# Fitting a nanobody to a helical site on a tetratricopeptide repeat protein

A surface built mostly from helices poses an awkward chemical problem. Its backbone hydrogen bonds are largely satisfied already, so a binder must rely on exposed side chains, covering the nonpolar ones without stranding polar groups away from water. The target here, a tetratricopeptide repeat protein from Streptomyces tubercidicus, presented such a mixture.

Target sequence: CASTARLTMIATTGSCHLPGTTPHPLSRTNSLGQAKSWDTLGYTHHHLGHHTQAITCYQHAHNLFRDLGDRYHEADILTHLGDTHHAAGNARAAHDAWQHALAILTDLDHPDADTVHAKLAPHRDHAL

Starting nanobody: EVQLVESGGGLVQPGGSLRLSCAASGYTISDYINGWYRQAPGKGREFVAAIAIGGGTLYADSVKGRFTISRDNSKNTVYLQMNSLRAEDTAVYYCAAISVDGPGDDYWGQGTQVTVSS

In silico complex, binder last:
Amino acid sequence: CASTARLTMIATTGSCHLPGTTPHPLSRTNSLGQAKSWDTLGYTHHHLGHHTQAITCYQHAHNLFRDLGDRYHEADILTHLGDTHHAAGNARAAHDAWQHALAILTDLDHPDADTVHAKLAPHRDHAL
Amino acid sequence: EVQLVESGGGLVQPGGSLRLSCAASGYTISDYINGWYRQAPGKGREFVAAIAIGGGTLYADSVKGRFTISRDNSKNTVYLQMNSLRAEDTAVYYCAAISVDGPGDDYWGQGTQVTVSS
Repeated sequence: CASTARLTMIATTGSCHLPGTTPHPLSRTNSLGQAKSWDTLGYTHHHLGHHTQAITCYQHAHNLFRDLGDRYHEADILTHLGDTHHAAGNARAAHDAWQHALAILTDLDHPDADTVHAKLAPHRDHAL
Repeated sequence: EVQLVESGGGLVQPGGSLRLSCAASGYTISDYINGWYRQAPGKGREFVAAIAIGGGTLYADSVKGRFTISRDNSKNTVYLQMNSLRAEDTAVYYCAAISVDGPGDDYWGQGTQVTVSS
């Protein structure tokens, strides 16, 4: 389903795009919709290699999810922020973001903690 | 039915201005991320500008200070004001409405040509 055009834009996680379908119904007029839109923009910039812009977007998303008390999505954004810092060569910032995400996920007893923990073990990730 | 119709493209001299419009029907623009992308001959599609839900904006570094994205919810239309145009801005410009709710619908216009040439 993914195409080259979708790889250069926000393709909502690279999933299939169904042309001509009705718009998604009511989005929230509140901070949740805003947080999701910053998250989506961060994803786009990350995959375009625009790391500074992606970091800015993810910082906005992080602040909004934190203020909403949405702990899981806060951790998810921190994971993405760490990934972008890592791709940008900002190893300390990547580590700090992943550590923060891991703390939240561990407190939630969420299985994604294992995935984030693996990112903090760089002995196996030669591409540092 | 959902449609995005771009207009306002054309030929302009370096240093000139154009305003692009993206008239949307079949959905409410304030429920989506609204963006402008461009594609020059022989290049991939490049991000230009976006409005997040809630109104925050983001610009590519190459257009900051020259381009302004905006929207008019009462007309269900997204705009791109392009000032101080340069030859490297020559491209087909696409508007997009991008869903934030997972694998939802993304909508794209057919594009409008902008040519900056003396």

All structures and effects on binding came from computed models of the complex, and none was measured. Numbering runs sequentially along each chain, without an antibody scheme.

In the starting model, binder I33 in CDR1 and A50, A52 and I53 in CDR2 covered target G33, S37, W38, T40 and L41. From the binder's CDR3, V100 lay against target K36 and S37, and D101 formed a salt bridge with that lysine. Binder F47, L58 and D61 reached the region of target H45, Q53 and C57. This nanobody was the first working design.

## Variant 1: G to D at position 54, D to E at positions 101 and 106

Adding an acid to CDR2 and lengthening two in CDR3 was predicted to be damaging. Binder G54 had grazed target Q34, D101 had paired with target K36, and D106 had lacked a steady partner. The variant could not be placed reliably, so its contacts were unknown. Glutamate keeps the charge but moves it outward, which may have disturbed the salt bridge.

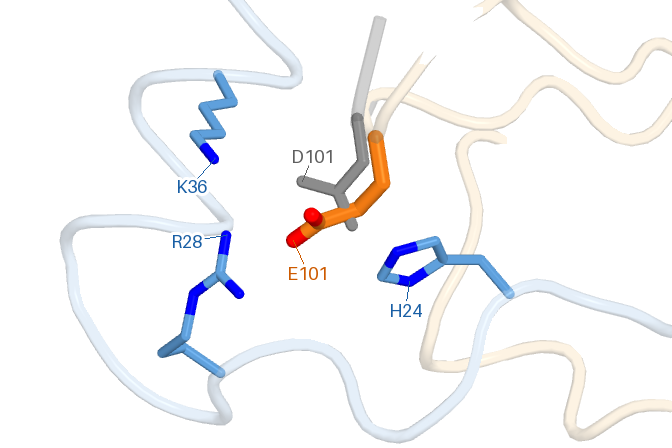
D to E at position 101 is overlaid on the earlier pose, with the old side chain gray, the new one orange and target H24, R28 and K36 blue. Here and below, any dashes link polar atoms that lie close in one sampled model; the text counts only contacts that most of the models share.

## Variant 2: G to I at position 26, G to Y at position 54

Replacing these glycines in CDR1 and CDR2 was expected to reduce affinity. Binder G26 had made no lasting contact and G54 had only brushed target Q34, yet no dependable complex emerged. Glycine permits backbone angles that other residues disfavor, so either edit could have altered a loop's shape.

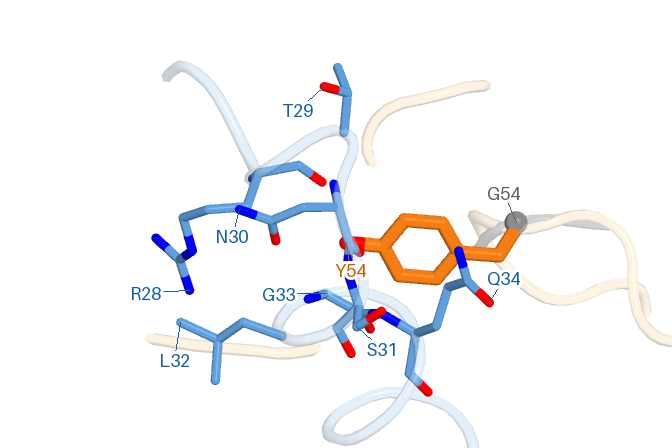
G to Y at position 54 is laid onto the earlier pose near target R28, G33 and Q34.

## Variant 3: A to L at position 52, I to W at position 53

Enlarging these CDR2 neighbors was predicted to be tolerated, with little net change, and the pair was not kept. The nanobody sat differently. Binder position 52 traded target W38 for S37 and T40, while position 53 left target G33 and S37 for T40, losing a backbone hydrogen bond. The added bulk apparently relocated contacts without improving the fit.

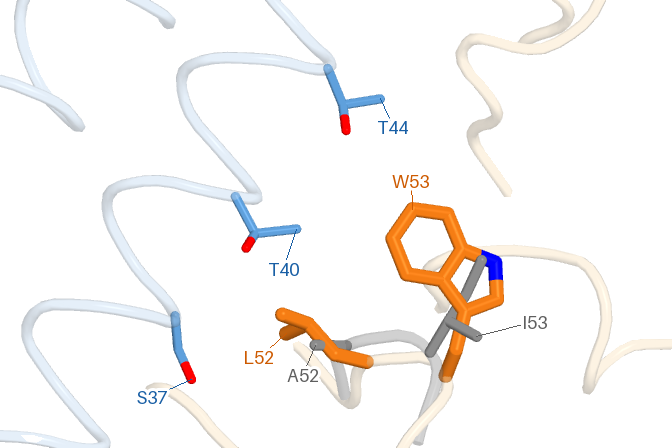
A to L at position 52 and I to W at position 53 appear by target S37, T40 and T44, with the old binder laid onto the new pose.

## Variant 4: L to H at position 58, G to L at position 102

This pairing of CDR2 and CDR3 edits was expected to reduce affinity. Binder L58 had rested against target H45 and C57, whereas G102 had no regular partner. The new binding geometry was uncertain. Polar histidine may have suited the leucine's niche poorly, or losing the glycine may have constrained CDR3.

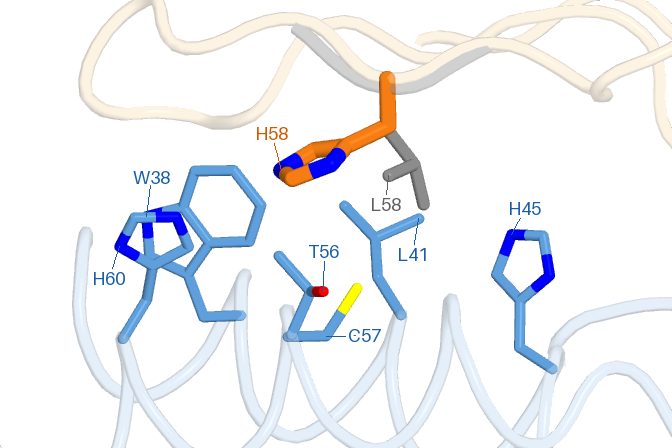
L to H at position 58 is overlaid on the earlier pose beside target W38, H45 and C57.

## Variant 5: Y to S at position 32, D to L at position 101

Together, these edits were predicted to be damaging, and the starting nanobody remained the working design. Binder Y32 in CDR1 had not steadily engaged the target, but D101 had offered a countercharge to target K36. Leucine cannot form that salt bridge, a plausible cost, although two edits and an unresolved pose left the cause open.

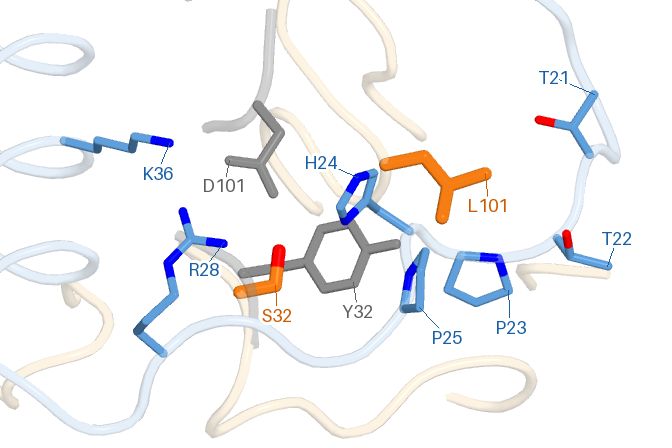
Y to S at position 32 and D to L at position 101 are laid onto the earlier pose with target H24, R28 and K36.

## Variant 6: I to W at position 53, G to D at position 104

This combination was expected to enhance affinity greatly, and it became the working design. Binder W53 kept the isoleucine's contacts with target G33 and S37, including the backbone hydrogen bond, and also reached target S27, R28 and Q34. Its broad indole ring seemed well suited to spanning loop and helix. Binder D104 in CDR3, like the glycine before it, had no steady contact, though an indirect contribution remained possible.

The pose also shifted. In the binder's framework, Y37 gained a hydrogen bond to target H45, R45 a backbone hydrogen bond to target H50, and F47 packing against target Q53. Binder L58 left target H45 and C57, and binder D61 lost its bond to target Q53.

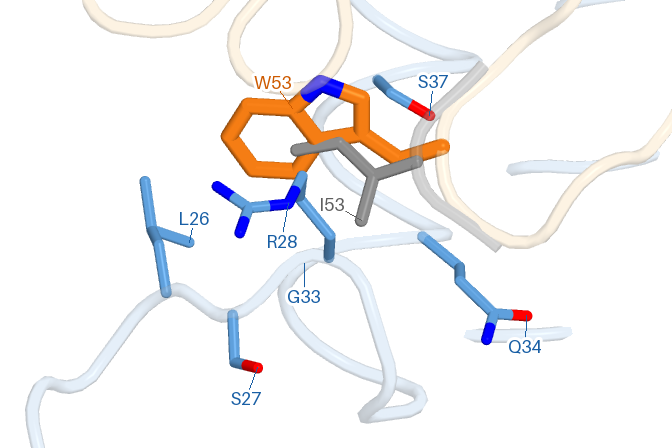
I to W at position 53 is shown among target S27, R28, G33, Q34 and S37.

## Variant 7: A to L at position 52, V to A at position 100

A large reduction in affinity was expected from these edits. Binder A52 had touched target W38, and V100 had covered target K36 and S37. No convincing arrangement was found afterward. Alanine lacks valine's branching methyl groups and may have left that helical patch uncovered, but its effect could not be separated from the leucine's.

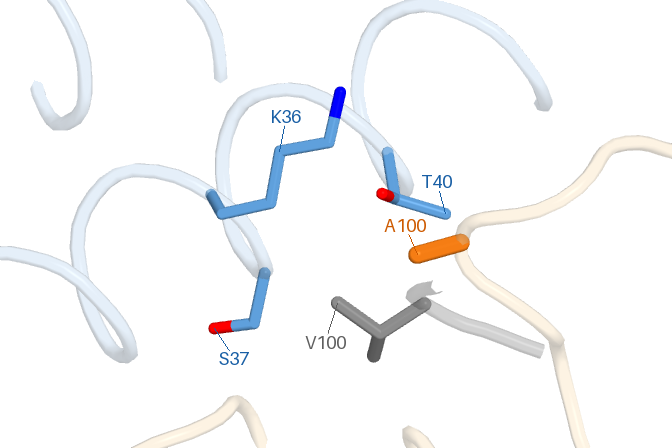
V to A at position 100 is overlaid on the earlier pose by target K36, S37 and T40.

## Variant 8: G to M at position 56, V to A at position 100

This pair was predicted to be severely damaging. Binder G56 in CDR2 had only skimmed target W38, while V100 had lain against target K36 and S37. The new contacts could not be established, but a second loss involving A100 cast suspicion on trimming the valine.

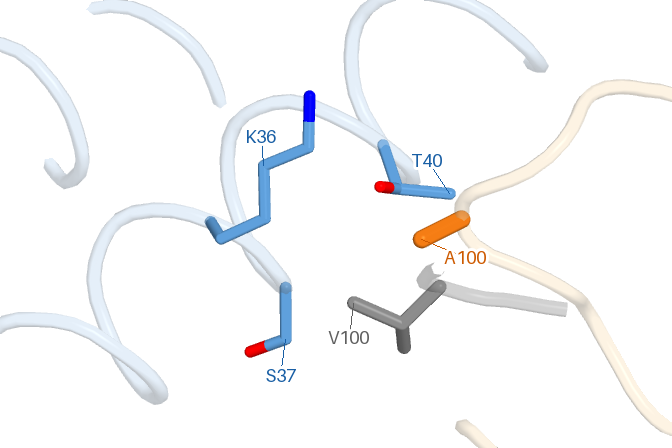
Target K36, S37 and T40 are drawn with V to A at position 100, laid onto the earlier pose.

## Variant 9: A to L at position 52, S to D at position 99

Affinity was expected to fall sharply with these edits. Binder A52 had contacted target W38, and S99 in CDR3 had lightly touched target T40. The variant had no trustworthy pose. A carboxylate near the interface might have lost water without finding a countercharge, though the leucine could also have contributed.

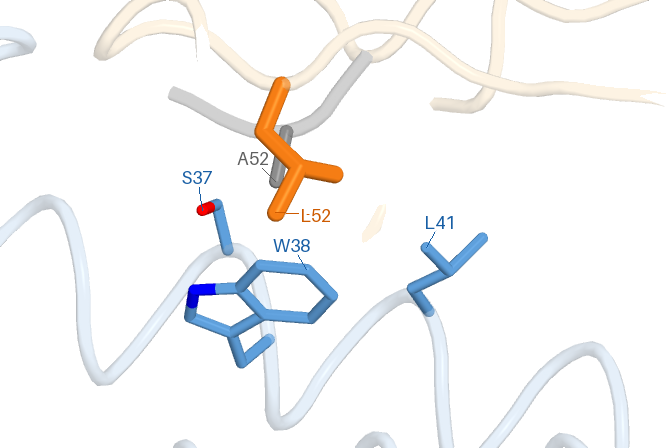
A to L at position 52 is superimposed on the earlier pose near target S37, W38 and L41.

## Variant 10: D to F at position 31, G to Y at position 56

Introducing the two aromatic rings was predicted to be highly damaging. In the working design, binder D31 in CDR1 formed a salt bridge with target R28, and G56 sat at the edge of target W38. Phenylalanine cannot preserve that charge pair, and tyrosine may have crowded CDR2, but the model was too uncertain to show either effect.

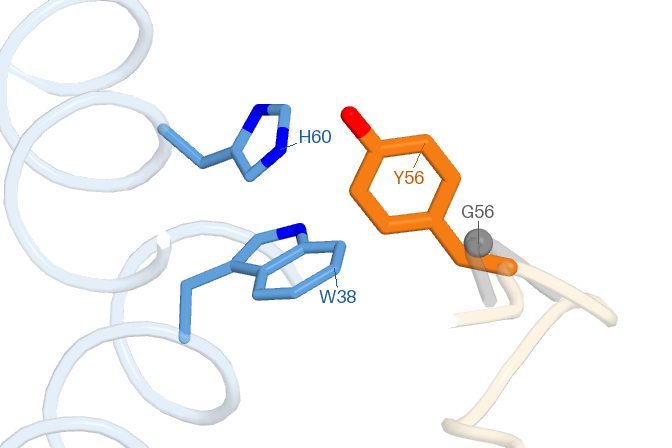
G to Y at position 56 is laid onto the earlier pose beside target W38 and H60.

## Variant 11: L to F at position 58, S to G at position 99

These edits were expected to reduce affinity substantially. Binder L58 had by now settled against target Q53 and T56, with S99 just reaching target T40. No reliable placement followed. A rigid ring may have fitted worse than leucine, or glycine may have loosened CDR3.

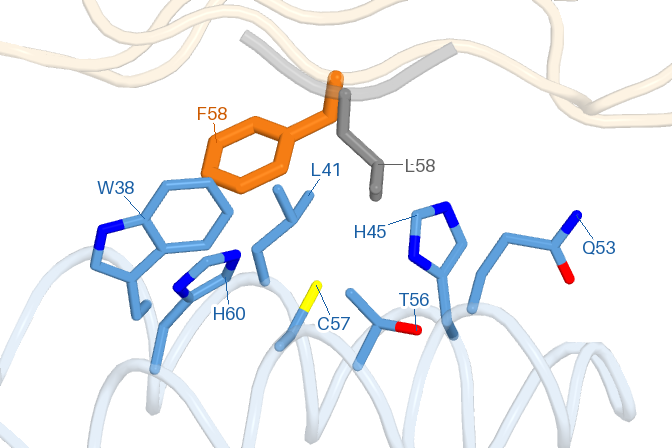
L to F at position 58 is overlaid on the earlier pose among target W38, Q53, T56 and C57.

## Variant 12: W to V at position 53, G to L at position 56

This redistribution of bulk within CDR2 was predicted to be strongly damaging. Binder W53 had stretched from target S27 and R28 to S37, while G56 had scarcely met target W38. Although the new pose was unresolved, valine seemed too short to cover the same span. The leucine's share of the loss was unknown.

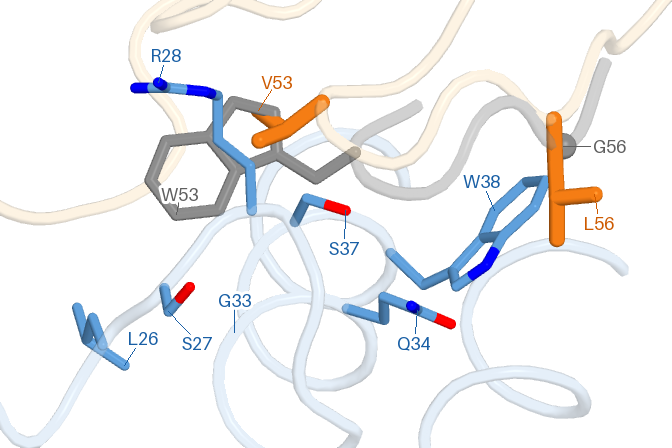
W to V at position 53 and G to L at position 56 are laid onto the earlier pose with target R28, G33, S37 and W38.

## Variant 13: A to L at position 52, D to L at position 106

The two leucines were predicted to be advantageous, and both entered the working design. Binder L52 retained target W38 and added S37 and L41, while L106 in CDR3 gained a glancing touch on target T44 and L48. Binder L58 picked up target W38, and binder A50 lost target L41. Fuller nonpolar packing plausibly helped. However, L52 had also appeared in one neutral and two much poorer variants, so its value probably depended on the accompanying edits.

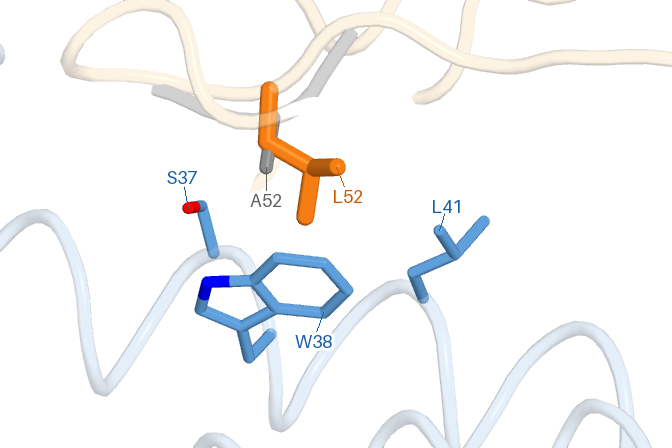
A to L at position 52 appears with target S37, W38 and L41, with the old binder laid onto the new pose.

## Variant 14: G to M at position 56, V to A at position 100, G to Y at position 102

This trio was expected to reduce affinity and was set aside. Binder M56 lay against target Q34 and W38, binder D104 gained a hydrogen bond to target Y43, and binder Y102 found no steady partner. Binder A100 kept the backbone hydrogen bond to target T40 but lost the valine's packing against K36 and S37. Binder W53 also lost target S27 and G33, and binder G54 lost a backbone hydrogen bond with target R28. These losses apparently outweighed the gains.

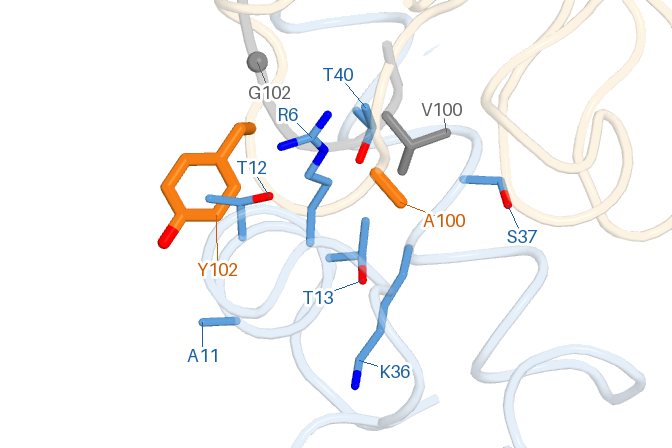
V to A at position 100 and G to Y at position 102 are shown with target residues including K36, S37 and T40.

## Variant 15: I to V at position 29, G to M at position 56, G to Y at position 102

Enhanced affinity was expected from this set, and all three edits were kept. Where glycine had hardly reached target W38, the flexible binder M56 packed against both Q34 and W38. Binder D104 again bonded to target Y43, and binder W53 gave up target S27. Binder positions 29 and 102 made no steady contact before or after, leaving their roles unexplained. This variant differed from the previous one only at positions 29 and 100, which supported the importance of V100 without isolating it.

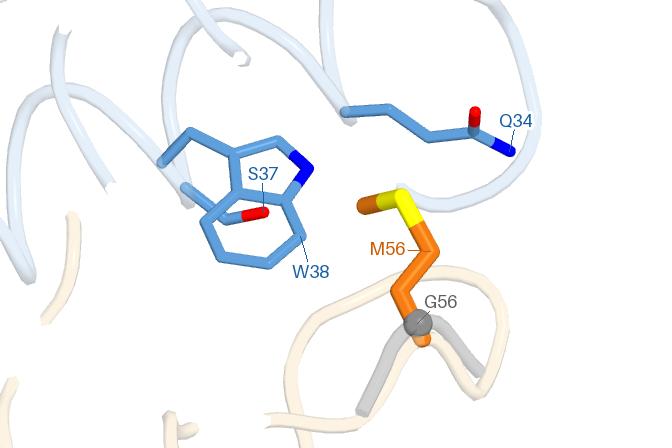
G to M at position 56 is shown beside target Q34, S37 and W38.

## The resulting design

Variant 15 was the best overall, with a confidently modelled interface and a large predicted advantage over the start. It carried V29, L52, W53, M56, Y102, D104 and L106.

Final sequence: EVQLVESGGGLVQPGGSLRLSCAASGYTVSDYINGWYRQAPGKGREFVAAILWGGMTLYADSVKGRFTISRDNSKNTVYLQMNSLRAEDTAVYYCAAISVDYPDDLYWGQGTQVTVSS

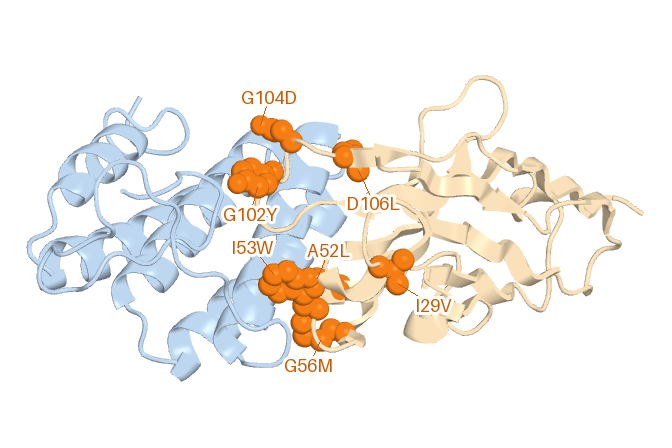
The final complex has the target in pale blue, the binder in pale orange and side chains that differ from the start as orange spheres.

## What this target wants from a binder

The predictions favored nonpolar coverage of the target helix from G33 to L41. On the binder, that meant a broad aromatic at position 53, branched aliphatic side chains at 33, 52, 58 and 100, and a flexible methionine at 56. Polar contacts bordered this core: binder D31 and backbone hydrogen bonds involving S30 and G54 held target R28, binder Y37 and R45 engaged target H45 and H50, and binder D104 bonded to target Y43.

The predictions disfavored variants that shrank binder W53 or V100, or replaced D31, G54, L58, S99 or D101. Because every edit came with others, these cautions applied to combinations. Added bulk appeared most useful when it extended the packing while preserving the valine's contacts and the surrounding polar anchors.